# Nanobody mutations against TraB

The target was the bacterial conjugative transposon protein TraB: MKLRNRKEPEETMAEMASYAEQYLKPVEIDRRGCVYISKRNHEILCSLIRSINQKGLTIGGYIDNVITEHLEQHKAEINHIYRRERNDLI

The starting nanobody, numbered sequentially along its chain, was: QVQLVESGGGSVQAGGSLRLSCAASGRTSDIVLMAWFRQAPGKERENVAVIFVKNGGTYYAESVKGRFTISRDNAKNTVYLQMNSLKPEDTAVYYCAAAQRDTNSPNPYTYNVYWGQGTQVTVSS

In silico complex, binder last:
């Protein structure tokens, strides 16, 4: 949730709703992969997840939401970069 | 259309408690979050607390954390703000707000925002 400078209350409401639906939904991850992220980002996410106190939201679930949304938002670019054999990655 | 009606405002001495209620009616499906805002005279309306409908997550402004609690009842159409250890600085008109997904928009992240008319809270020293 990004609240910067002066914003109208209605805009704040819509931004909170949009962010929550994209990134703060609970995720059940059946099969998990492991990767390292920077310590700085990990510490920020720990603080964020603790402050929200939302049922079913974990650091791993949040990161998965972020990656899922990134892949969907950039699907065309990602598939263009990947496609040398005419198969979509995603 | 969503209609929001606040109740529970009033006058109380510092250190006292009040409980605000916000009843939502009308087409209440697809409400994503509900929130309390407040506006003191001469100040901008500020967010006080948020509750996310689907998962019950909450958020509080730093100035009220530990003193205020937002909650939602089993009927899922009424939101409360329990205000404890009230200070004169908490004096304001308190507004309930709700964000509802606009399912008619081609953009999947478009929301309609609804506001109540507000309820006055006055905390005297």

All structures and binding outcomes here were computed, with no experimental measurements behind them.

## 1. Tyr109Arg and Tyr111Arg

In the binder's CDR3, Tyr109 lay against the target's Glu21 and Gln22, while Tyr111 covered Ala14, Ala17, Ser18 and Glu21 and hydrogen-bonded to Glu21. With both mutated to arginine, the binder was predicted to bind less avidly.

Arg109 formed a salt bridge with the target's Glu69, and Arg111 formed one with Glu21. Charge pairing apparently did not make up for losing flat rings against the helix, though neither mutation could be blamed alone.

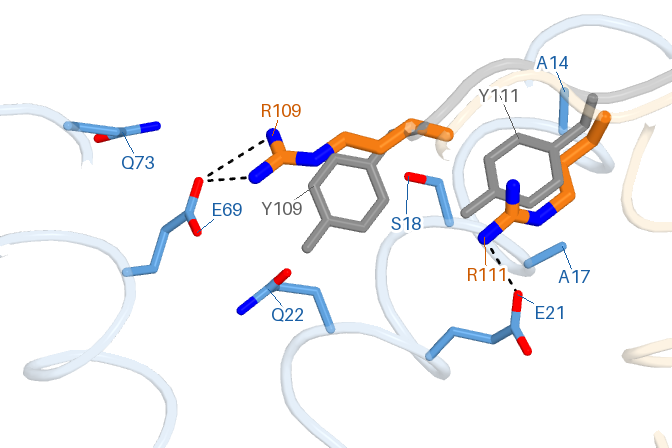
Tyr109Arg and Tyr111Arg with target residues including Glu21, Gln22 and Glu69; old side chains are gray, new ones orange and the target's blue. These views use one predicted model apiece and draw its polar contacts as dashes; the text counts only contacts that most of the models share.

## 2. Leu33Tyr and Ala98Leu

The binder's Leu33, in CDR1, rested on the target's Met13, Met16 and Ala17, and Ala98, in CDR3, grazed Met13. Relative to the working design, still the starting sequence, predicted binding deteriorated sharply.

No reliable bound structure emerged. Both mutations added bulk near Met13, so crowding was a plausible cause.

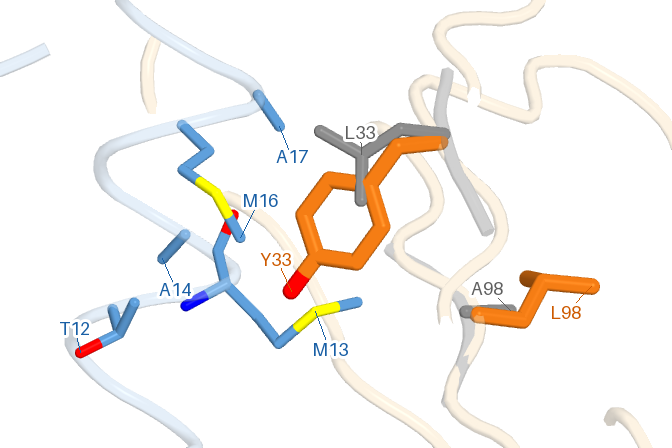
Leu33Tyr and Ala98Leu, overlaid on the earlier design's pose, near the target's Met13, Met16 and Ala17.

## 3. Phe52Ser

Phe52, in the binder's CDR2, leaned on the target's Ala20. The predicted outcome for serine, compared with the working design, was a wash.

Ser52 made no lasting contact with the target, and the binder's Leu33 slipped off Met13. The ring seemed dispensable in this background, but the mutation was not kept.

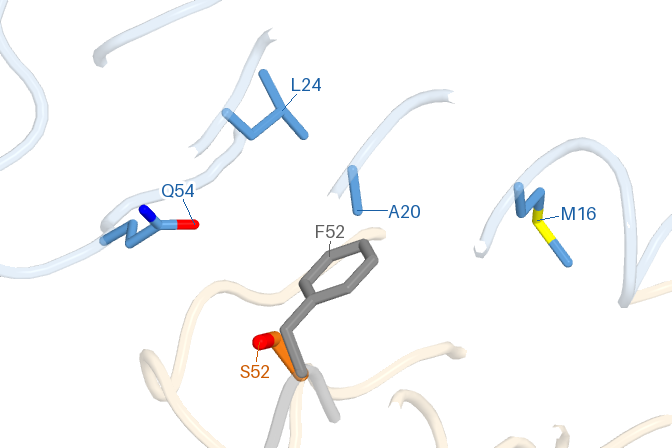
Phe52Ser with the target's Met16, Ala20, Leu24 and Gln54.

## 4. Val32Asn and Phe52Tyr

The binder's Val32, in CDR1, touched the target's Ala17 and Glu21, and Phe52 met Ala20. Incorporating both mutations was predicted to reduce affinity.

Tyr52 still met Ala20, and Asn32 stayed on Ala17 while hydrogen-bonding to Glu21. However, Glu21 lost its salt bridge with the binder's Arg101 and its hydrogen bond and packing with Tyr111. Asn32 may have competed with better partners for the glutamate, although it was not tested alone.

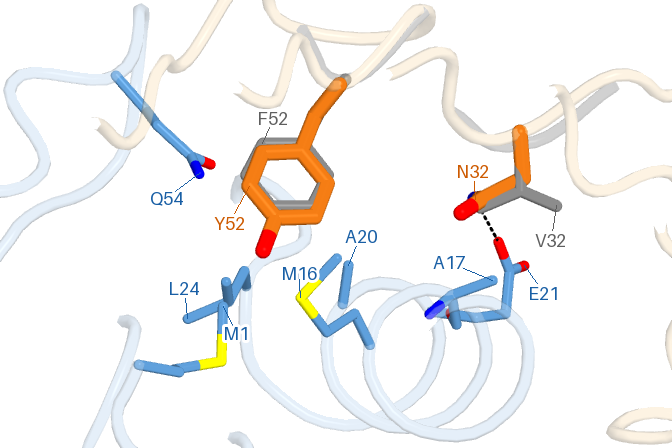
Val32Asn and Phe52Tyr with target residues including Ala17, Ala20 and Glu21.

## 5. Arg101Tyr

Arg101, in the binder's CDR3, formed a salt bridge with the target's Glu21. Predicted affinity after the switch to tyrosine stood far below that of the working design.

The complex could not be modelled with confidence. Tyrosine can donate a hydrogen bond but has no positive charge, which suggested that the ion pair helped anchor the binder.

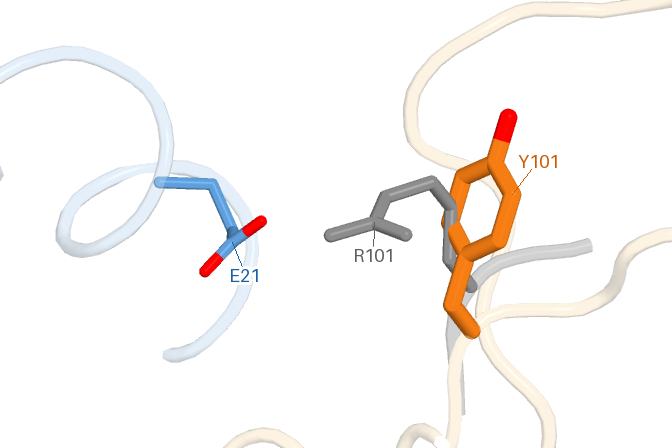
Arg101Tyr with the target's Glu21.

## 6. Arg101Trp

Here tryptophan replaced the same partner of the target's Glu21. The Arg101Trp variant was one to drop, with much weaker predicted binding.

Again, no dependable pose appeared. Both aromatics removed the charge and introduced a rigid ring, so the lost salt bridge was the simplest explanation, with poor fit also possible.

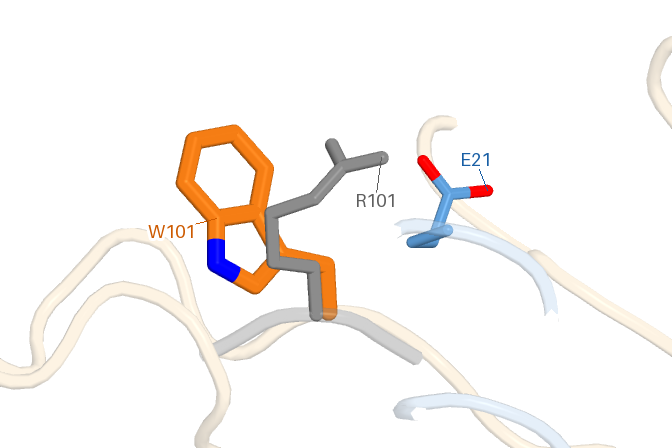
Arg101Trp beside the target's Glu21.

## 7. Ala99Leu

The binder's Ala99, in CDR3, sat against the target's Met13. With leucine there, the binder was expected to bind far less avidly.

The prediction gave no trustworthy arrangement of the two chains. Leucine normally suits a methionine neighbour, but Met13 was already surrounded by binder side chains, and there was probably no room for a larger one.

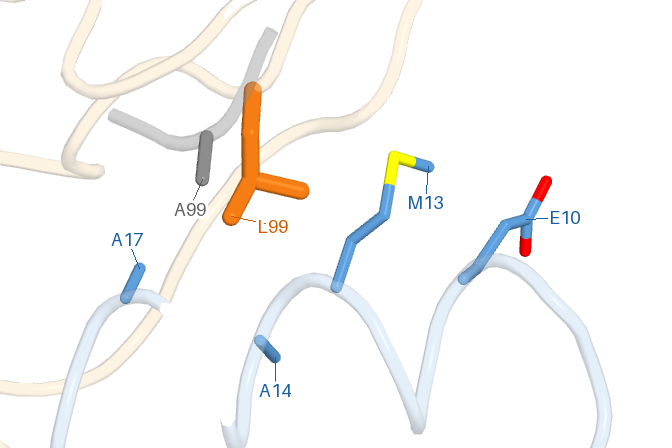
Ala99Leu with the target's Glu10, Met13, Ala14 and Ala17.

## 8. Ala35Ser

Ala35, in the binder's CDR1, also bordered the target's Met13. Relative to the working design, predicted binding with serine persisted essentially unchanged.

Ser35 kept that contact, while the framework's Trp115 lost its own with Met13. Serine was presumably small enough to fit, but it offered no advantage and was not retained.

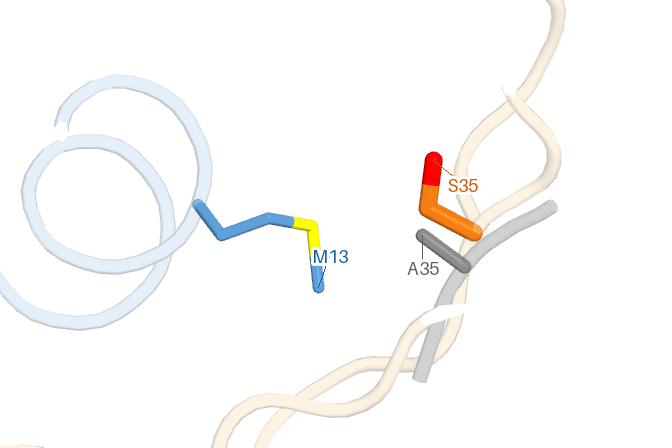
Ala35Ser with the target's Met13.

## 9. Val113Phe

The binder's Val113, in CDR3, contacted the target's Glu10 and Met13. Measured against the working design's prediction, phenylalanine brought neither gain nor loss.

Phe113 additionally reached Ala14, the binder's Phe52 and Tyr59 met Met16, and Tyr109 met Ser18. Meanwhile, Ala35 left Met13, and the binder's Thr58 lost its backbone hydrogen bond with the target's Ile52. These shifts may have cancelled out, and valine stayed.

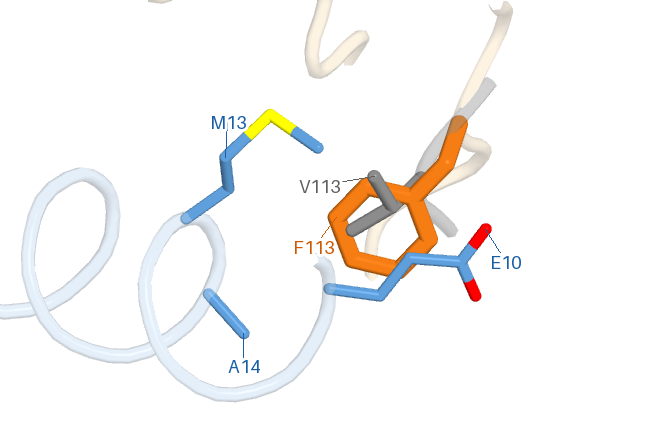
Val113Phe with the target's Glu10, Met13 and Ala14.

## 10. Thr103Pro

Thr103, in the binder's CDR3, had no persistent contact with the target. Incorporating proline was not expected to alter affinity appreciably.

Pro103 stayed clear of the target too. Proline restricts the backbone, but any stiffening here apparently mattered little, and the mutation was set aside.

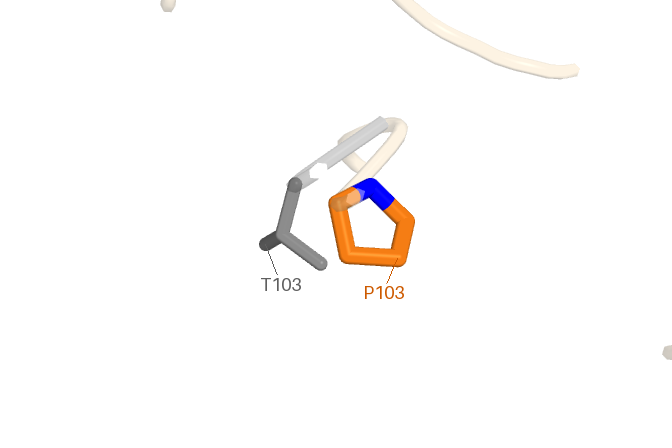
Thr103Pro, with no target residue near enough to be drawn.

## 11. Tyr111Ile

The binder's Tyr111 spanned the target's Ala14, Ala17 and Ser18 and hydrogen-bonded to Glu21. Computed affinity after the change to isoleucine fell below that of the working design.

Ile111 kept the alanines and serine but lost Glu21 entirely, and new contacts elsewhere did not compensate. Tyrosine probably suited this spot by combining a broad ring for the small residues with a hydroxyl for the glutamate.

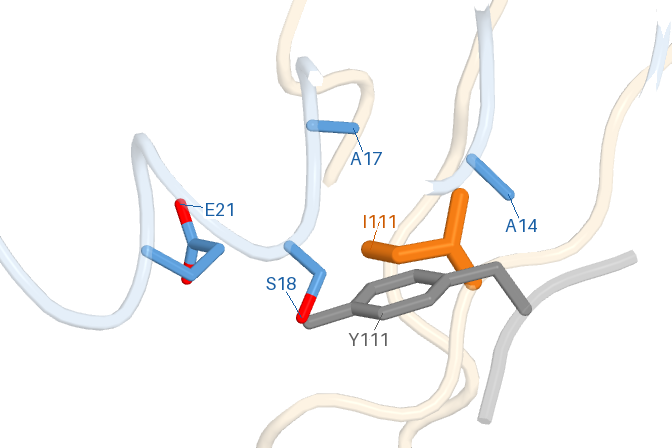
Tyr111Ile with the target's Ala14, Ala17, Ser18 and Glu21.

## 12. Asn55His and Val113His

Asn55, in the binder's CDR2, touched the target's loop residues Pro26 and Gln54, while Val113 touched Glu10 and Met13. This variant was a keeper, predicted to bind better, and it became the working design.

His55 kept the same partners, perhaps fitting its ring more snugly against the proline. His113 added Ala14, with accompanying shifts much like those seen for Phe113, which had brought no gain. This variant alone could not apportion the credit.

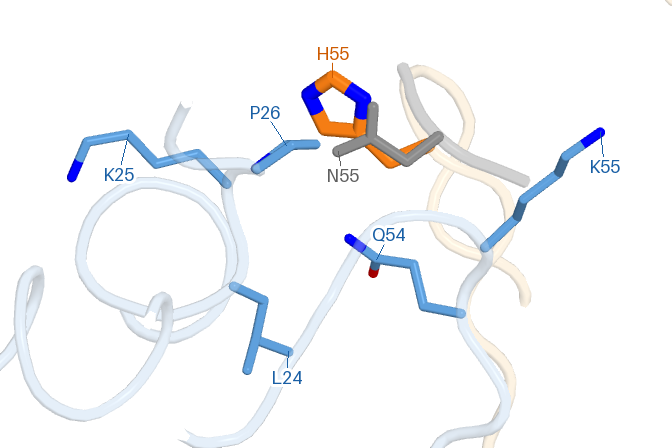
Asn55His with target residues including Lys25, Pro26 and Gln54.

## 13. Tyr109Thr and Tyr111Asn

In the new working design, the binder's Tyr109 lay on the target's Ser18 and Gln22. Tyr111 kept its earlier contacts and also hydrogen-bonded to the Ser18 backbone. With both shortened, the binder was predicted to hold the target less tightly.

Thr109 only brushed Ser18, Asn111 only brushed Ala14 and Ala17, and His113 lost Ala14. Small polar side chains seemed unable to cover the helix as the rings had.

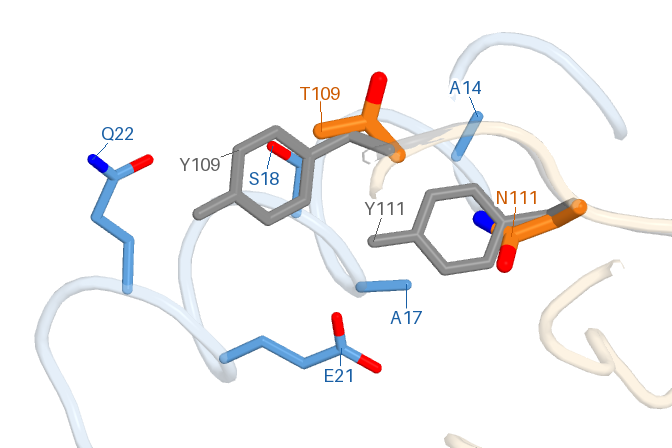
Tyr109Thr and Tyr111Asn with the target's Ala14, Ala17, Ser18, Glu21 and Gln22.

## 14. His113Val

This mutation restored valine where the binder's His113 touched the target's Glu10, Met13 and Ala14. Relative to the working design, predicted binding held about steady.

Val113 lost Ala14, the binder's Phe52 and Tyr59 left Met16, and Ala35 and Ala99 regained Met13. Because this variant differed from the start only by Asn55His, it pointed to His55 as the main source of the earlier gain. The working design retained both histidines.

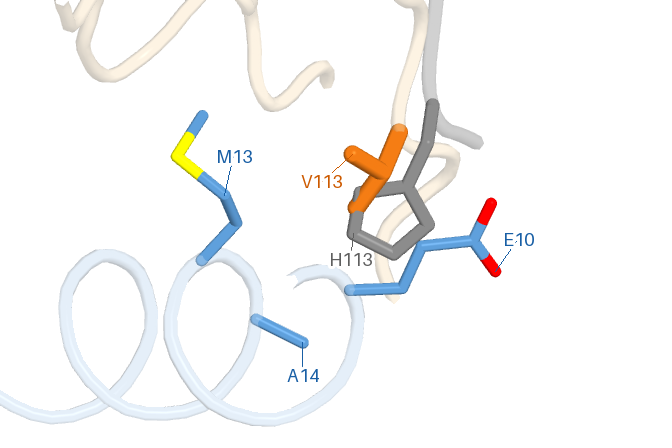
His113Val with the target's Glu10, Met13 and Ala14.

## 15. Tyr59Arg and Ala98Val

The binder's Tyr59, in CDR2, rested against the target's Met16, and Ala98 skimmed Met13. The predicted outcome for this pair, compared with the working design, was a loss.

Arg59 found no stable partner, and Val98 still only skimmed Met13. His113 lost Ala14 but gained a hydrogen bond to the backbone of the target's Glu10. Either a charge near Met16 or extra bulk at position 98 could have been responsible.

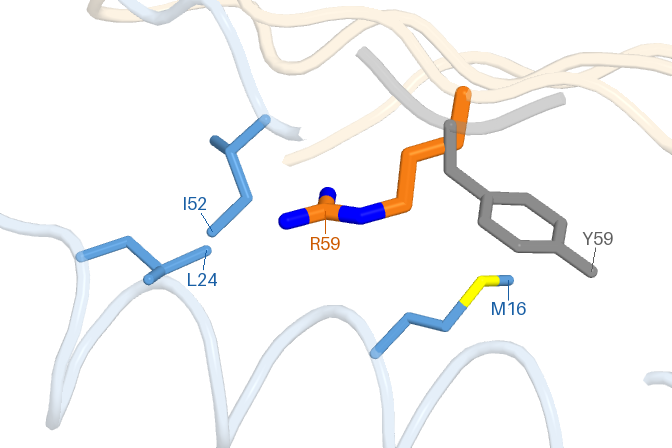
Tyr59Arg with the target's Met16, Leu24 and Ile52.

## 16. Tyr59Gly

This time the binder's Tyr59, which touched the target's Met16, lost its side chain altogether. Incorporating glycine was predicted to boost affinity, and the mutation joined the working design.

Gly59 had no regular target contact, and the framework's Glu44 lost a salt bridge with the target's Arg6. His113 again traded Ala14 for the Glu10 backbone hydrogen bond, but so had the weaker previous variant. The contacts therefore did not explain the gain; glycine may have let CDR2 settle more comfortably.

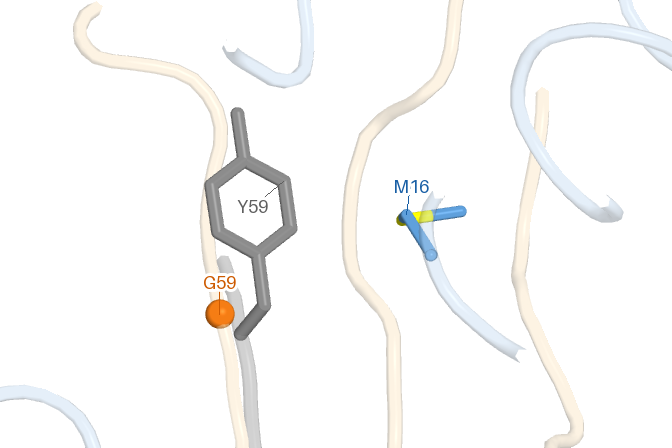
Tyr59Gly with the target's Met16.

## 17. Phe52Asn and Gly57Leu

By now the binder's Phe52 contacted the target's Met16, Ala20 and Leu24, while Gly57, also in CDR2, lightly touched Ile52, Asn53 and Gln54. Predicted affinity after both mutations stood far below that of the working design.

No credible complex was obtained. Since serine had been tolerated at position 52, crowding or backbone strain from Leu57 was a reasonable suspect. However, Phe52 had since gained contacts, so its loss might also have mattered.

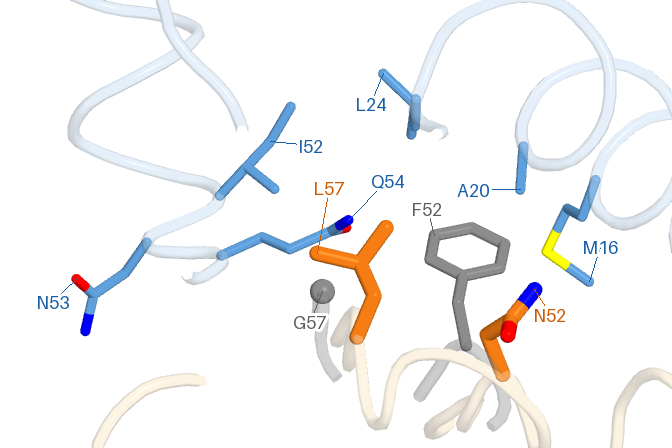
Phe52Asn and Gly57Leu with the target's Met16, Ala20, Leu24, Ile52, Asn53 and Gln54.

## What the predictions favored

The best design carried Asn55His, Tyr59Gly and Val113His. It was predicted to bind far better than the start, with moderate confidence in the modelled interface.

Its sequence was: QVQLVESGGGSVQAGGSLRLSCAASGRTSDIVLMAWFRQAPGKERENVAVIFVKHGGTGYAESVKGRFTISRDNAKNTVYLQMNSLKPEDTAVYYCAAAQRDTNSPNPYTYNHYWGQGTQVTVSS

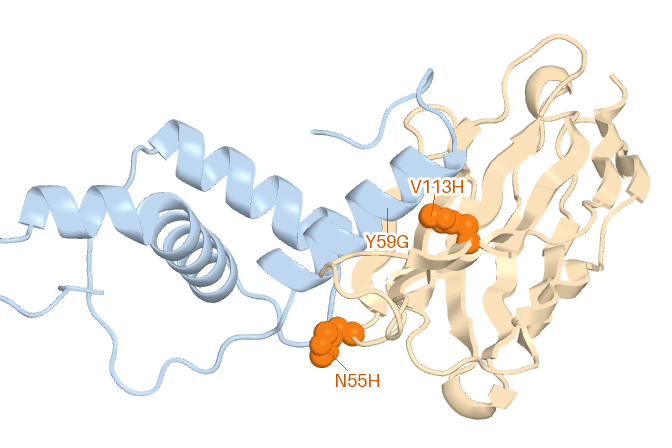
The final complex, with the target pale blue, the binder pale orange and side chains that differ from the start as orange spheres.

The predictions favored a close, mostly nonpolar fit along the target's helix from Pro9 to Gln22. The binder's Leu33, Phe37, Ala97 and Trp115 surrounded Met13, with Val50 and Phe52 against Met16. Nearby positions 98 and 99 appeared best left small, while position 113 accepted valine, phenylalanine or histidine.

The target's Glu21 appeared to need the binder's Arg101 for charge pairing and Tyr111 for packing and a hydrogen bond, with Val32 and Tyr109 alongside. In CDR2, the predictions favored histidine at 55 against the target's Pro26 and Gln54, and glycine at 59, while Thr58 hydrogen-bonded to the backbone of Ile52.

The changes to avoid were aromatics in place of Arg101, replacement of Tyr111 and extra bulk at Ala99. On the less certain evidence of paired mutations, the predictions also argued against enlarging Leu33, Ala98 or Gly57 and against adding a rival partner for Glu21 at position 32.